# Hypoxic response protein 1 minibinder: interface swaps

The target is Hypoxic response protein 1 from Myxococcota; the sequence shown may be one domain of it. The binder is a 75-residue, three-helix minibinder.

Target sequence: MKRNVGAVCIREVTFGYAKEPILEIAKRMRENHVGAVVLVREDDGERYPVGIVTDRDIVVGAVASAPDELGSLVADDLVIRDLVSVHEDDSIDDALEVMRKYGVRRVPVVGDEGELVGILAVDDLVELFADRLAELAVLFSREQRIEREARP

Starting binder sequence: MSELERLYERFRAEVGEGLFPMTLEEWREFFREAEEIAERNAGRLSDEEIMREIRAAGIRLAYRVLAREARRRGQ

Folding the sequences together gives this model.
Amino acid sequence: MKRNVGAVCIREVTFGYAKEPILEIAKRMRENHVGAVVLVREDDGERYPVGIVTDRDIVVGAVASAPDELGSLVADDLVIRDLVSVHEDDSIDDALEVMRKYGVRRVPVVGDEGELVGILAVDDLVELFADRLAELAVLFSREQRIEREARP
Amino acid sequence: MSELERLYERFRAEVGEGLFPMTLEEWREFFREAEEIAERNAGRLSDEEIMREIRAAGIRLAYRVLAREARRRGQ
């Protein structure tokens, strides 16, 4: 049974709103120990992703580009691209293809109605992959040792 | 050689080809490195510590593969 995005994504998502000051977004990143904040709109008790702001966006798009405007910039001012997201039922392979295509290391994960379900990061996928590699390497080494010890 | 190649094919099917488009050469190099780590530390480190070292090598390989794919796509 293939793992899907929903099974591996982080479900506790740090979020914010398009009109929030970027300095409040940055404080939230520090407080929650995250490098990205998903921008949402709320409708009828559900949250829908409308953008994402990263620590790099703040550094490059505000601090470096418009330092005199830091106190007045809002999160939406840093969002210059259409949102890239993946569905919780997508295969991990399909999600990675989307992430590679658009050059993003993090994407919001959505459900059937487009509601925010989680966030997927390349680093989390790397850790999953490395766990599997190490398991297989140990198994292979044990099989080789057992065969050598069984020979006259 | 044939056994390591069969394991490579099973790994790709189990973990997903798109997640980690590792070449057979990279696979062979990783297993040689993993075996060296285990041999070098046998009797010095616990099995858990050895596994952690092999896992670290796997993380480094994963990032190299992702970087190679980004350059291939012109990213």
């Amino acid at each position: 049974m293939k793992r899907n995005v929903g099974a591996v994504c982080i479900r506790e998502v740090t979020f914010g709103y398009a009109k929030e000051p970027i300095l409040e977004i940055a404080k939230r990143m520090r407080e929650n120990h995250v490098g990205a904040v998903v921008l949402v709109r709320e409708d009828d008790g559900e949250r829908y992703p409308v953008g994402i702001v990263t620590d790099r966006d703040i550094v490059v798009g505000a601090v470096a580009s418009a330092p005199d405007e830091l106190g007045s910039l809002v999160a939406d001012d840093l969002v210059i691209r259409d949102l890239v997201s993946v569905h919780e039922d997508d295969s991990i392979d399909d999600a990675l293809e989307v992430m590679r295509k658009y050059g993003v290391r993090r994407v919001p994960v959505v459900g059937d109605e487009g509601e925010l379900v989680g966030i997927l990061a390349v680093d989390d996928l790397v850790e999953l992959f490395a766990d599997r590699l190490a398991e297989l390497a140990v198994l292979f080494s044990r099989e080789q040792r057992i065969e050598r010890e069984a020979r006259p | 050689m044939s056994e390591l190649e069969r394991l490579y094919e099973r790994f790709r099917a189990e973990v997903g080809e798109g997640l980690f488009p590792m070449t057979l050469e990279e696979w062979r190099e990783f297993f040689r490195e993993a075996e060296e780590i285990a041999e070098r530390n046998a009797g010095r480190l616990s099995d858990e510590e050895i596994m952690r070292e092999i896992r670290a090598a796997g993380i480094r390989l994963a990032y190299r593969v992702l970087a190679r794919e980004a350059r291939r796509r012109g990213q």

## The site

The binder sits mainly on target helices, and the surface it covers is largely greasy. Target Phe140 meets Glu3, Leu4 and Leu7 of the binder's first helix, and Phe31 of its second. Target Phe129 and Leu133 lie under binder Phe11, with Val15, Leu19 and Phe20 also on Phe129, and Trp27 and Phe30 on Leu133. The third helix brings Met51, Ile54, Ile59, Ala62 and Tyr63 to target residues such as Val126, Ala130 and Ala134.

Charge frames this patch. Binder Arg55 forms salt bridges with target Glu127 and Asp131, binder Glu14 pairs with target Arg132, and binder Arg73 pairs with target Glu97 while lying close to the like-charged target Arg100.

The structures and binding outcomes described here are all computed, and none has been measured in an experiment. Each design below is compared with the parent, the best design so far.

## E3A + F20Y

If E3A + F20Y is made, binding to the target is likely to be far poorer. The parent stays as it is. Before the swaps, binder Glu3 packs against target Phe140 and binder Phe20 against target Phe129. The model doesn't place the changed design reliably, so its new contacts can't be read. Tyrosine adds a polar group where phenylalanine met a greasy ring, which may contribute, but the two swaps aren't separated.

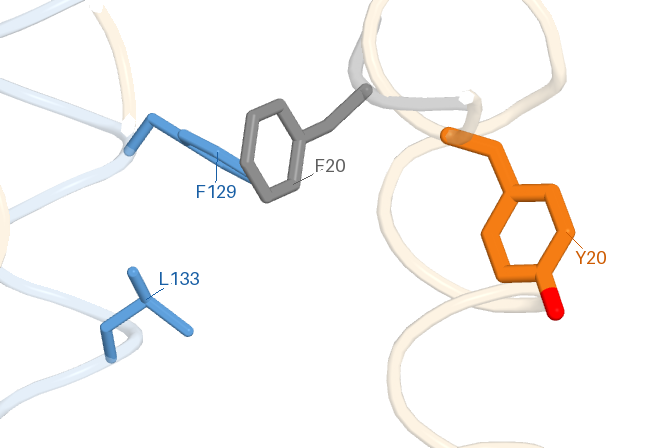
Close-up of F20Y with target Phe129 and Leu133; the old side chain is gray, the new one orange and the target's residues blue. The close-ups each come from a single predicted structure, whose polar contacts are dashed; some don't hold up in repeat predictions, and the text doesn't count them.

## L4N + G18W

Set against the parent, L4N + G18W is predicted to match it, and the parent is kept. Asn4 still packs on target Phe140, as Leu4 does. Gly18 gives up its backbone hydrogen bond to target Arg100, while Trp18 packs on target Arg3, Val8 and Ile92. Elsewhere, binder Leu19 loses its backbone hydrogen bond to target Asp93, but binder Arg73 gains a salt bridge with that residue and binder Tyr63 a hydrogen bond to target Arg105. Gains and losses plausibly cancel.

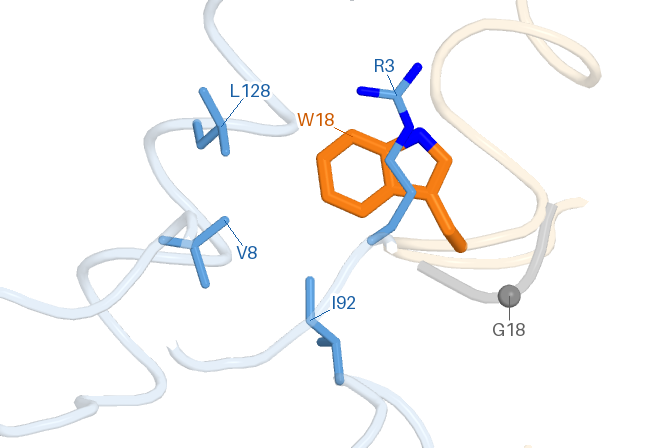
Close-up of G18W, with the old binder laid onto the new pose, showing target Arg3, Val8, Ile92 and Leu128.

## L7R + E17Y

If L7R + E17Y were made, binding of this binder to the target would probably be untouched. The parent doesn't change. Leu7 packs on target Phe140; Arg7 still does, and adds a salt bridge with target Glu143. Glu17 has only a slight contact with target Asp93, and Tyr17 holds none steadily. Binder Trp27 also comes to rest on target Phe140. Arginine's long side chain can offer both greasy contact and charge, which may be why losing leucine here costs little.

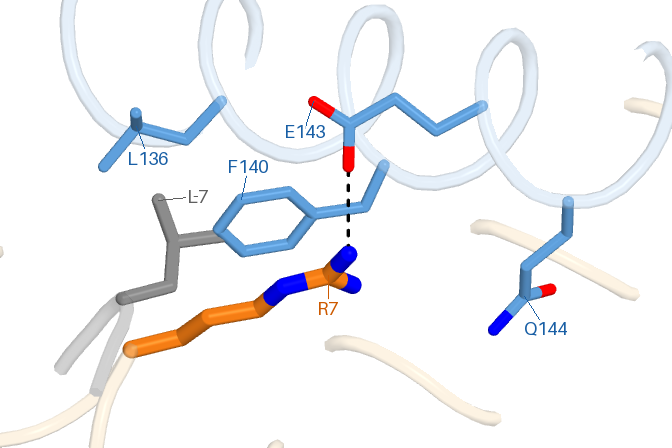
Close-up of L7R with target Leu136, Phe140, Glu143 and Gln144.

## V15N

One change is made to the binder: V15N. The predicted outcome for binding is an improvement, and the swap is carried forward into a new parent. Val15 packs on target Phe129, whereas Asn15 only grazes target Arg132. On contacts alone this looks like a loss, so they don't explain the gain. The swap is made by itself, though, so the predicted benefit belongs to it.

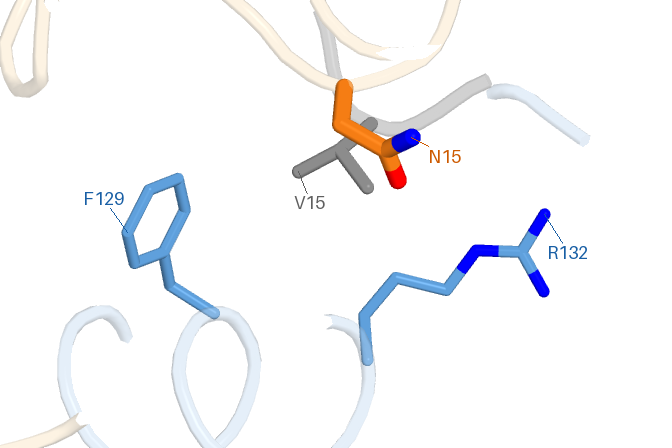
Close-up of V15N with target Phe129 and Arg132.

## R55D + Y63M

If R55D + Y63M is made, binding to the target is likely to be much poorer, and the parent is retained. In the parent, Arg55 forms salt bridges with target Glu127 and Asp131 and packs on Ala130, while Tyr63 hydrogen-bonds to target Asp123 and packs on Val126. No trustworthy pose comes out for the changed design. Asp55 would put a negative charge among acidic target residues, a likely source of trouble, though the share due to Y63M is unknown.

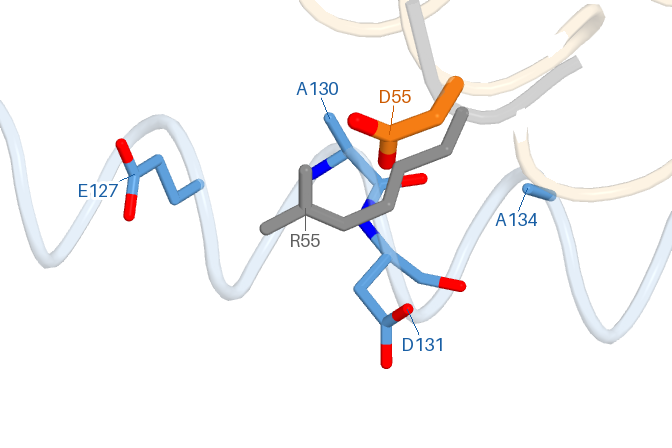
Close-up of R55D with target Glu127, Ala130, Asp131 and Ala134.

## L19A + R55K

Set against the parent, L19A + R55K is predicted to outperform it, and both swaps go forward. Leu19 packs on target Leu96; Ala19 gives that up, and its backbone hydrogen-bonds to target Asp93 and Arg100. Lys55 keeps everything Arg55 has: salt bridges with target Glu127 and Asp131, and packing on Ala130 and Asp131. Binder Leu7 now also packs on target Phe140. The new backbone bonds may help, but the gain can't be assigned to either swap.

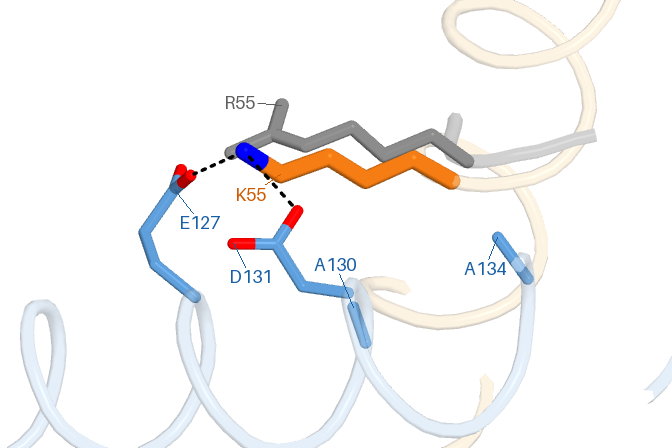
Close-up of R55K with target Glu127, Ala130, Asp131 and Ala134.

## F30L

If F30L were made, binding of this binder to the target would probably be badly compromised. The parent stands. Phe30 packs on target Leu133 and Ala137, while Leu30 reaches only Leu133. A new salt bridge between binder Asp47 and target Arg142 doesn't make up for it. The smaller side chain probably fills this greasy spot less well, although one lost contact seems little for so large a predicted drop.

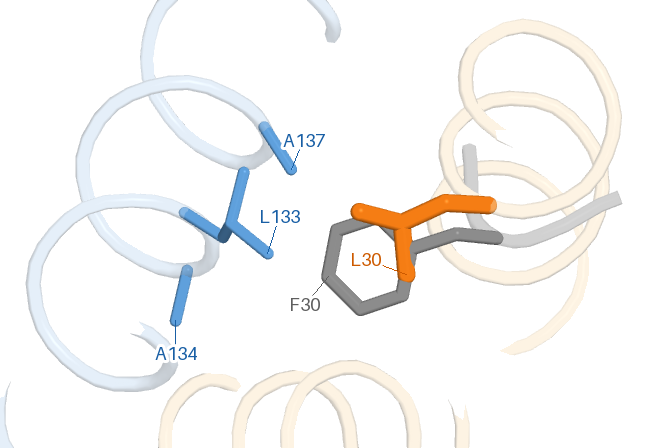
Close-up of F30L with target Leu133, Ala134 and Ala137.

## E3Q + E17D

Two changes are made to the binder: E3Q + E17D. The predicted outcome for binding is no real change, and the parent is kept. Glu3 packs on target Phe140 with the like-charged target Glu147 nearby. Gln3 keeps the packing, sheds the charge and hydrogen-bonds to target Gln144. Glu17 has slight contacts with target Lys2 and Asp93, which Asp17 doesn't hold. These are small exchanges, in keeping with a level result.

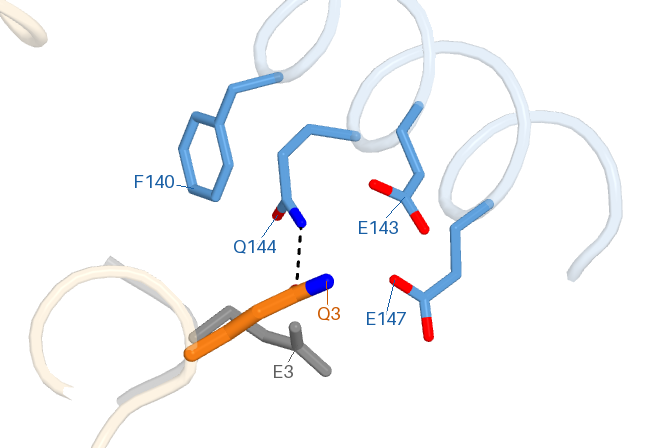
Close-up of E3Q with target Phe140, Glu143, Gln144 and Glu147.

## R73Q

If R73Q is made, binding to the target is likely to be comparable, so the parent remains. Arg73 forms a salt bridge with target Glu97 but also sits near target Arg100, a like charge. Gln73 loses the salt bridge and has only a light contact with Arg100. Being neutral, it gives up an attraction and a repulsion together, which may be why little changes.

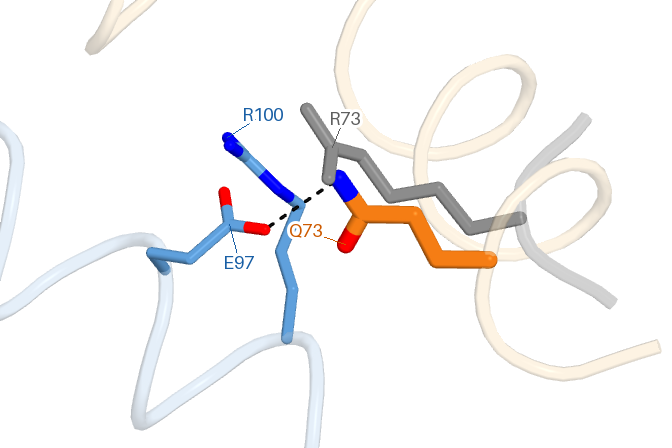
Close-up of R73Q with target Glu97 and Arg100.

## L4E + F20S

Set against the parent, L4E + F20S is predicted to underperform it by a wide margin. Neither swap is kept. Leu4 packs on target Phe140, and Phe20 on target Leu125, Val126 and Phe129. The model gives no dependable placement for the changed design. Both swaps replace a greasy side chain with a charged or small polar one at a greasy surface, which probably hurts, but the design doesn't show which matters more.

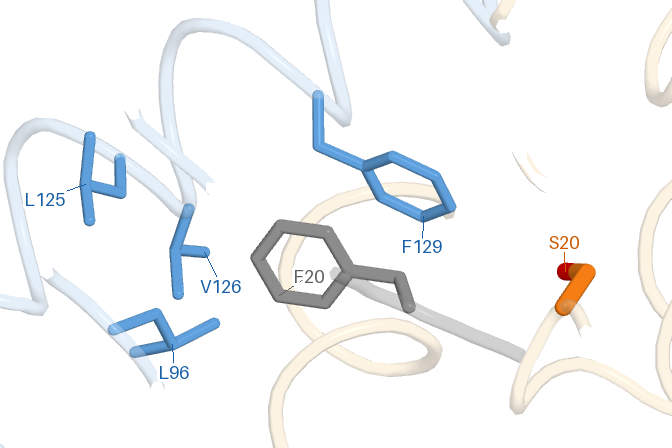
Close-up of F20S, with the variant laid onto the earlier design's pose, showing target Leu96, Leu125, Val126 and Phe129.

## F20W + K55E

If F20W + K55E were made, binding of this binder to the target would probably be compromised, and the parent holds. Trp20 keeps Phe20's contacts with target Leu125, Val126 and Phe129 and adds Leu96. Lys55 has salt bridges with target Glu127 and Asp131; Glu55 has neither, and lies near the like-charged Asp131. Binder Ala19 also loses its backbone hydrogen bond to target Asp93, while binder Asp47 gains a salt bridge with target Arg142. The reversed charge is the likelier culprit, though the swaps aren't tested apart.

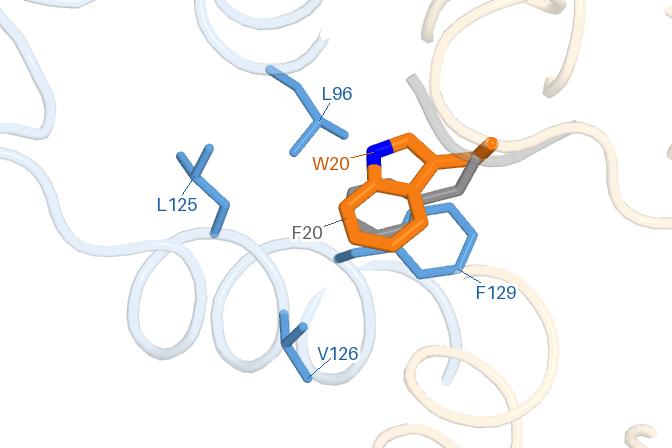
Close-up of F20W with target Leu96, Leu125, Val126 and Phe129.

## A19L + A62V

Two changes are made to the binder: A19L + A62V. The predicted outcome for binding is a decline, and the parent is unchanged. Leu19 packs on target Leu96 and keeps the backbone hydrogen bond to target Asp93, but not the one to Arg100. Val62 touches target Val126 and Phe129, just as Ala62 does. Binder Asn15 gains a hydrogen bond to target Arg132, while binder Arg73 trades its salt bridge with target Glu97 for packing on Arg100. These mixed changes don't clearly explain the decline.

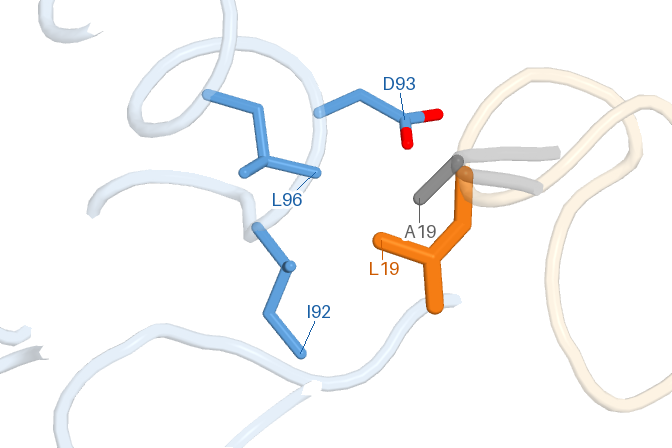
Close-up of A19L with target Ile92, Asp93 and Leu96.

## A19S + R73G

If A19S + R73G is made, binding to the target is likely to be comparable, and the parent carries on. Ala19 makes backbone hydrogen bonds to target Asp93 and Arg100; Ser19 has a hydrogen bond to Asp93 only. Gly73 has no steady contact with the target, so the salt bridge with Glu97 is gone. Serine is nearly as small as alanine, which may help position 19 tolerate it.

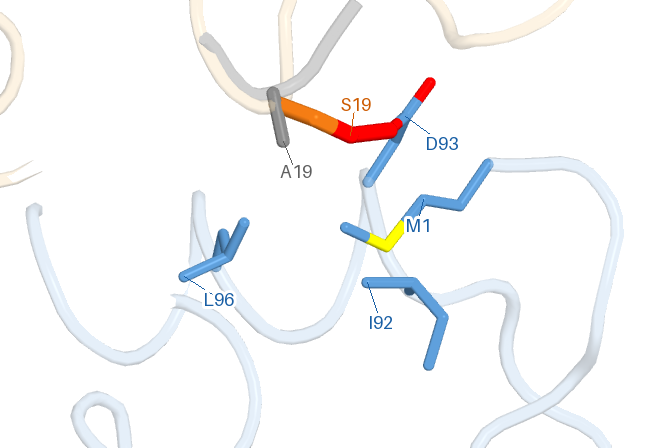
Close-up of A19S with target Met1, Ile92, Asp93 and Leu96.

## F20L

Set against the parent, F20L is predicted to match it, and the parent is kept. Phe20 packs on target Leu125, Val126 and Phe129, while Leu20 keeps only Phe129. Binder Ala19 loses its backbone hydrogen bond to target Asp93 and binder Ala62 its packing on Phe129, but binder Glu69 gains a salt bridge with target Arg100. Leucine is still greasy, which may be enough at this position.

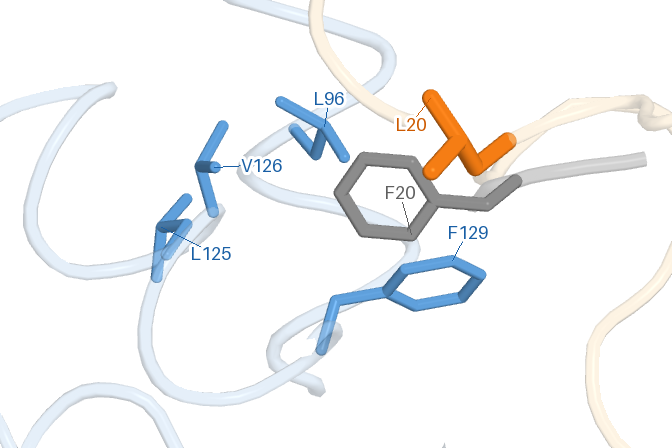
Close-up of F20L with target Leu96, Leu125, Val126 and Phe129.

## F31Y + A34E

If F31Y + A34E were made, binding of this binder to the target would probably be severely compromised. The parent stays in place. Phe31 packs on target Leu136, Ala137 and Phe140; Tyr31 keeps only Phe140. Glu34 packs on target Ala137 and hydrogen-bonds to Ser141, where Ala34 has just a faint touch on Ala137. Binder Met22 also leaves target Phe129. The lost greasy contact at position 31 may weigh more than the gains at 34, but the swaps come together.

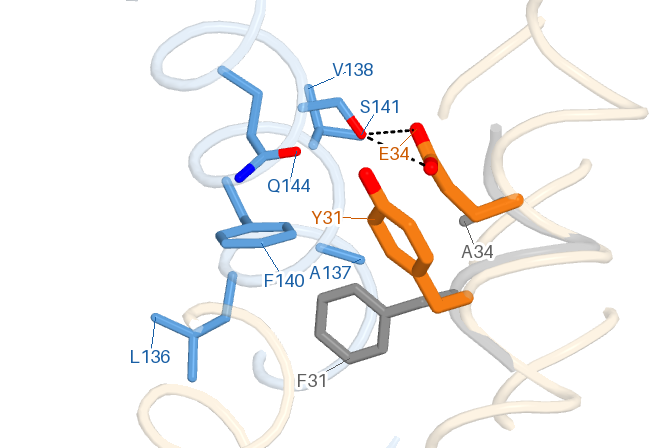
Close-up of F31Y + A34E with target Leu136, Ala137, Val138, Phe140, Ser141 and Gln144.

## R73S

One change is made to the binder: R73S. The predicted outcome for binding is no real change, and the parent is kept. Arg73 pairs with target Glu97 and sits close to target Arg100, while Ser73 has no steady contact with the target. As a small neutral residue, it removes the favorable and unfavorable charge effects alike, which may leave the balance where it was.

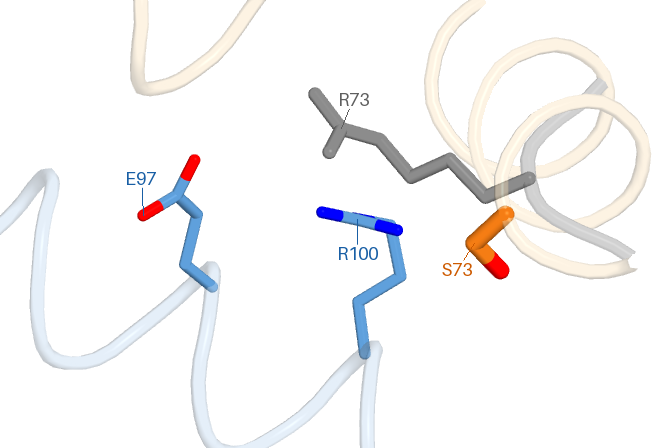
Close-up of R73S with target Glu97 and Arg100.

## A34D + A62I

If A34D + A62I is made, binding to the target is likely to be far poorer, and the parent is left alone. Ala34 lightly touches target Ala137, and Ala62 packs on target Val126 and Phe129. The changed design has no pose firm enough to read contacts from. The drop is therefore unexplained, and can't be pinned on either the new charge at 34 or the bulkier side chain at 62.

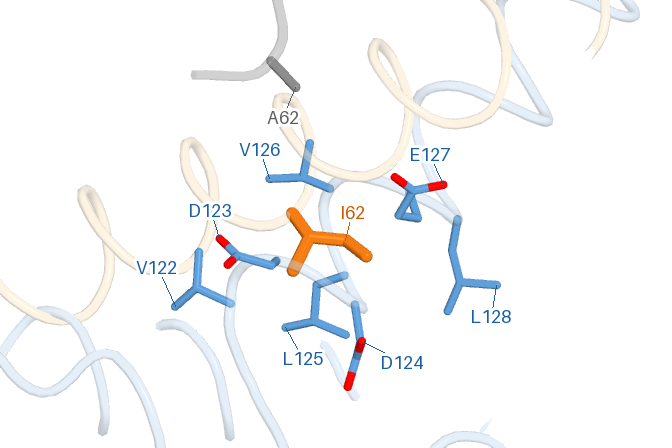
Close-up of A62I, with the variant laid onto the earlier design's pose, showing target Val122, Asp123, Asp124, Leu125, Val126, Glu127 and Leu128.

## F31L

Set against the parent, F31L is predicted to underperform it, so phenylalanine stays. Leu31 keeps Phe31's packing on target Ala137 and Phe140 but loses Leu136. Binder Met22 also loses target Phe129, while binder Leu66 gains packing on target Leu96. Leucine is greasy but smaller and not aromatic, so it probably covers this patch less fully.

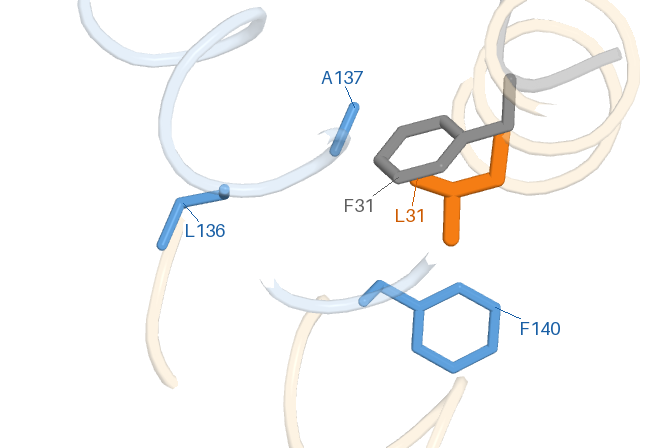
Close-up of F31L with target Leu136, Ala137 and Phe140.

## M51F + A62L

If M51F + A62L were made, binding of this binder to the target would probably be improved, and both swaps are carried forward. Phe51 packs on target Ala134 and Glu135, as Met51 does, but drops Val138. Leu62 keeps Ala62's contacts with target Val126 and Phe129 and adds Ala130 and Leu133. Binder Asn15 now packs on target Phe129, and the backbones of binder Glu17 and Gly18 hydrogen-bond to target Asp93, while binder Met22 loses Phe129. Leucine's extra greasy reach may help, though M51F could share the credit.

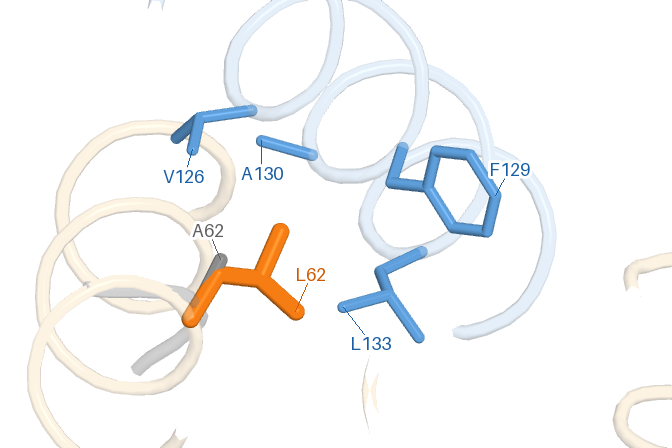
Close-up of A62L with target Val126, Phe129, Ala130 and Leu133.

## The best design

The best design carries V15N, L19A, R55K, M51F and A62L, and is predicted to bind far better than the starting binder.

Final binder sequence: MSELERLYERFRAENGEGAFPMTLEEWREFFREAEEIAERNAGRLSDEEIFREIKAAGIRLLYRVLAREARRRGQ

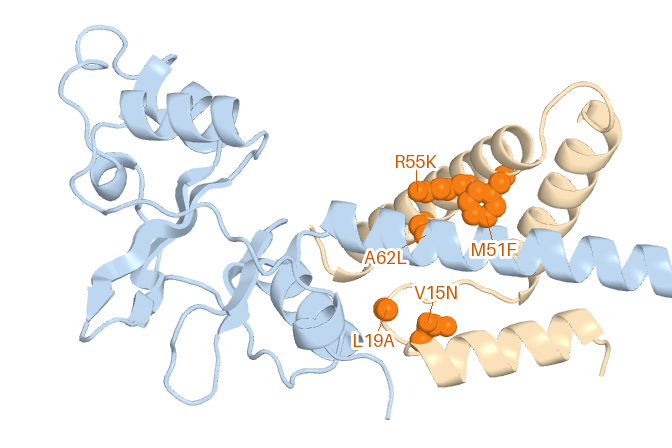
The whole final complex, with the target pale blue, the binder pale orange and the side chains that differ from the start shown as orange spheres.

## What this target wants from a binder

The predictions favor a broad greasy face set on target Phe129, Leu133, Ala137 and Phe140. Binder positions 30 and 31 carry much of it and want phenylalanine: leucine alone is predicted to cost binding at either one, heavily at 30. Position 20 is more forgiving. Leucine serves about as well as phenylalanine there, while the designs with tyrosine, serine or tryptophan all fare worse, each alongside another swap.

Position 55 faces target Glu127 and Asp131 and suits a positive side chain. Both designs with an acid there are predicted to lose binding, again with partner swaps. Position 73 also meets an acidic residue, yet its arginine looks dispensable, so a visible salt bridge isn't always worth much.

In the loop, position 19 seems to suit a small residue whose backbone can bond to target Asp93, though every swap there has a partner. At position 62, leucine appears in a better design, and valine and isoleucine in worse ones, also never alone. Asparagine at 15 is favored on its own, for reasons the contacts don't show. At the Phe140 edge, positions 3, 4 and 7 tolerate some polar side chains that keep touching that ring.

The things to avoid, as far as these predictions go, are shrinking the aromatics at 30 and 31 and placing acids beside Glu127 and Asp131. Acids at position 34 are also suspect, since both designs that carry one do far worse, but neither tests that swap alone.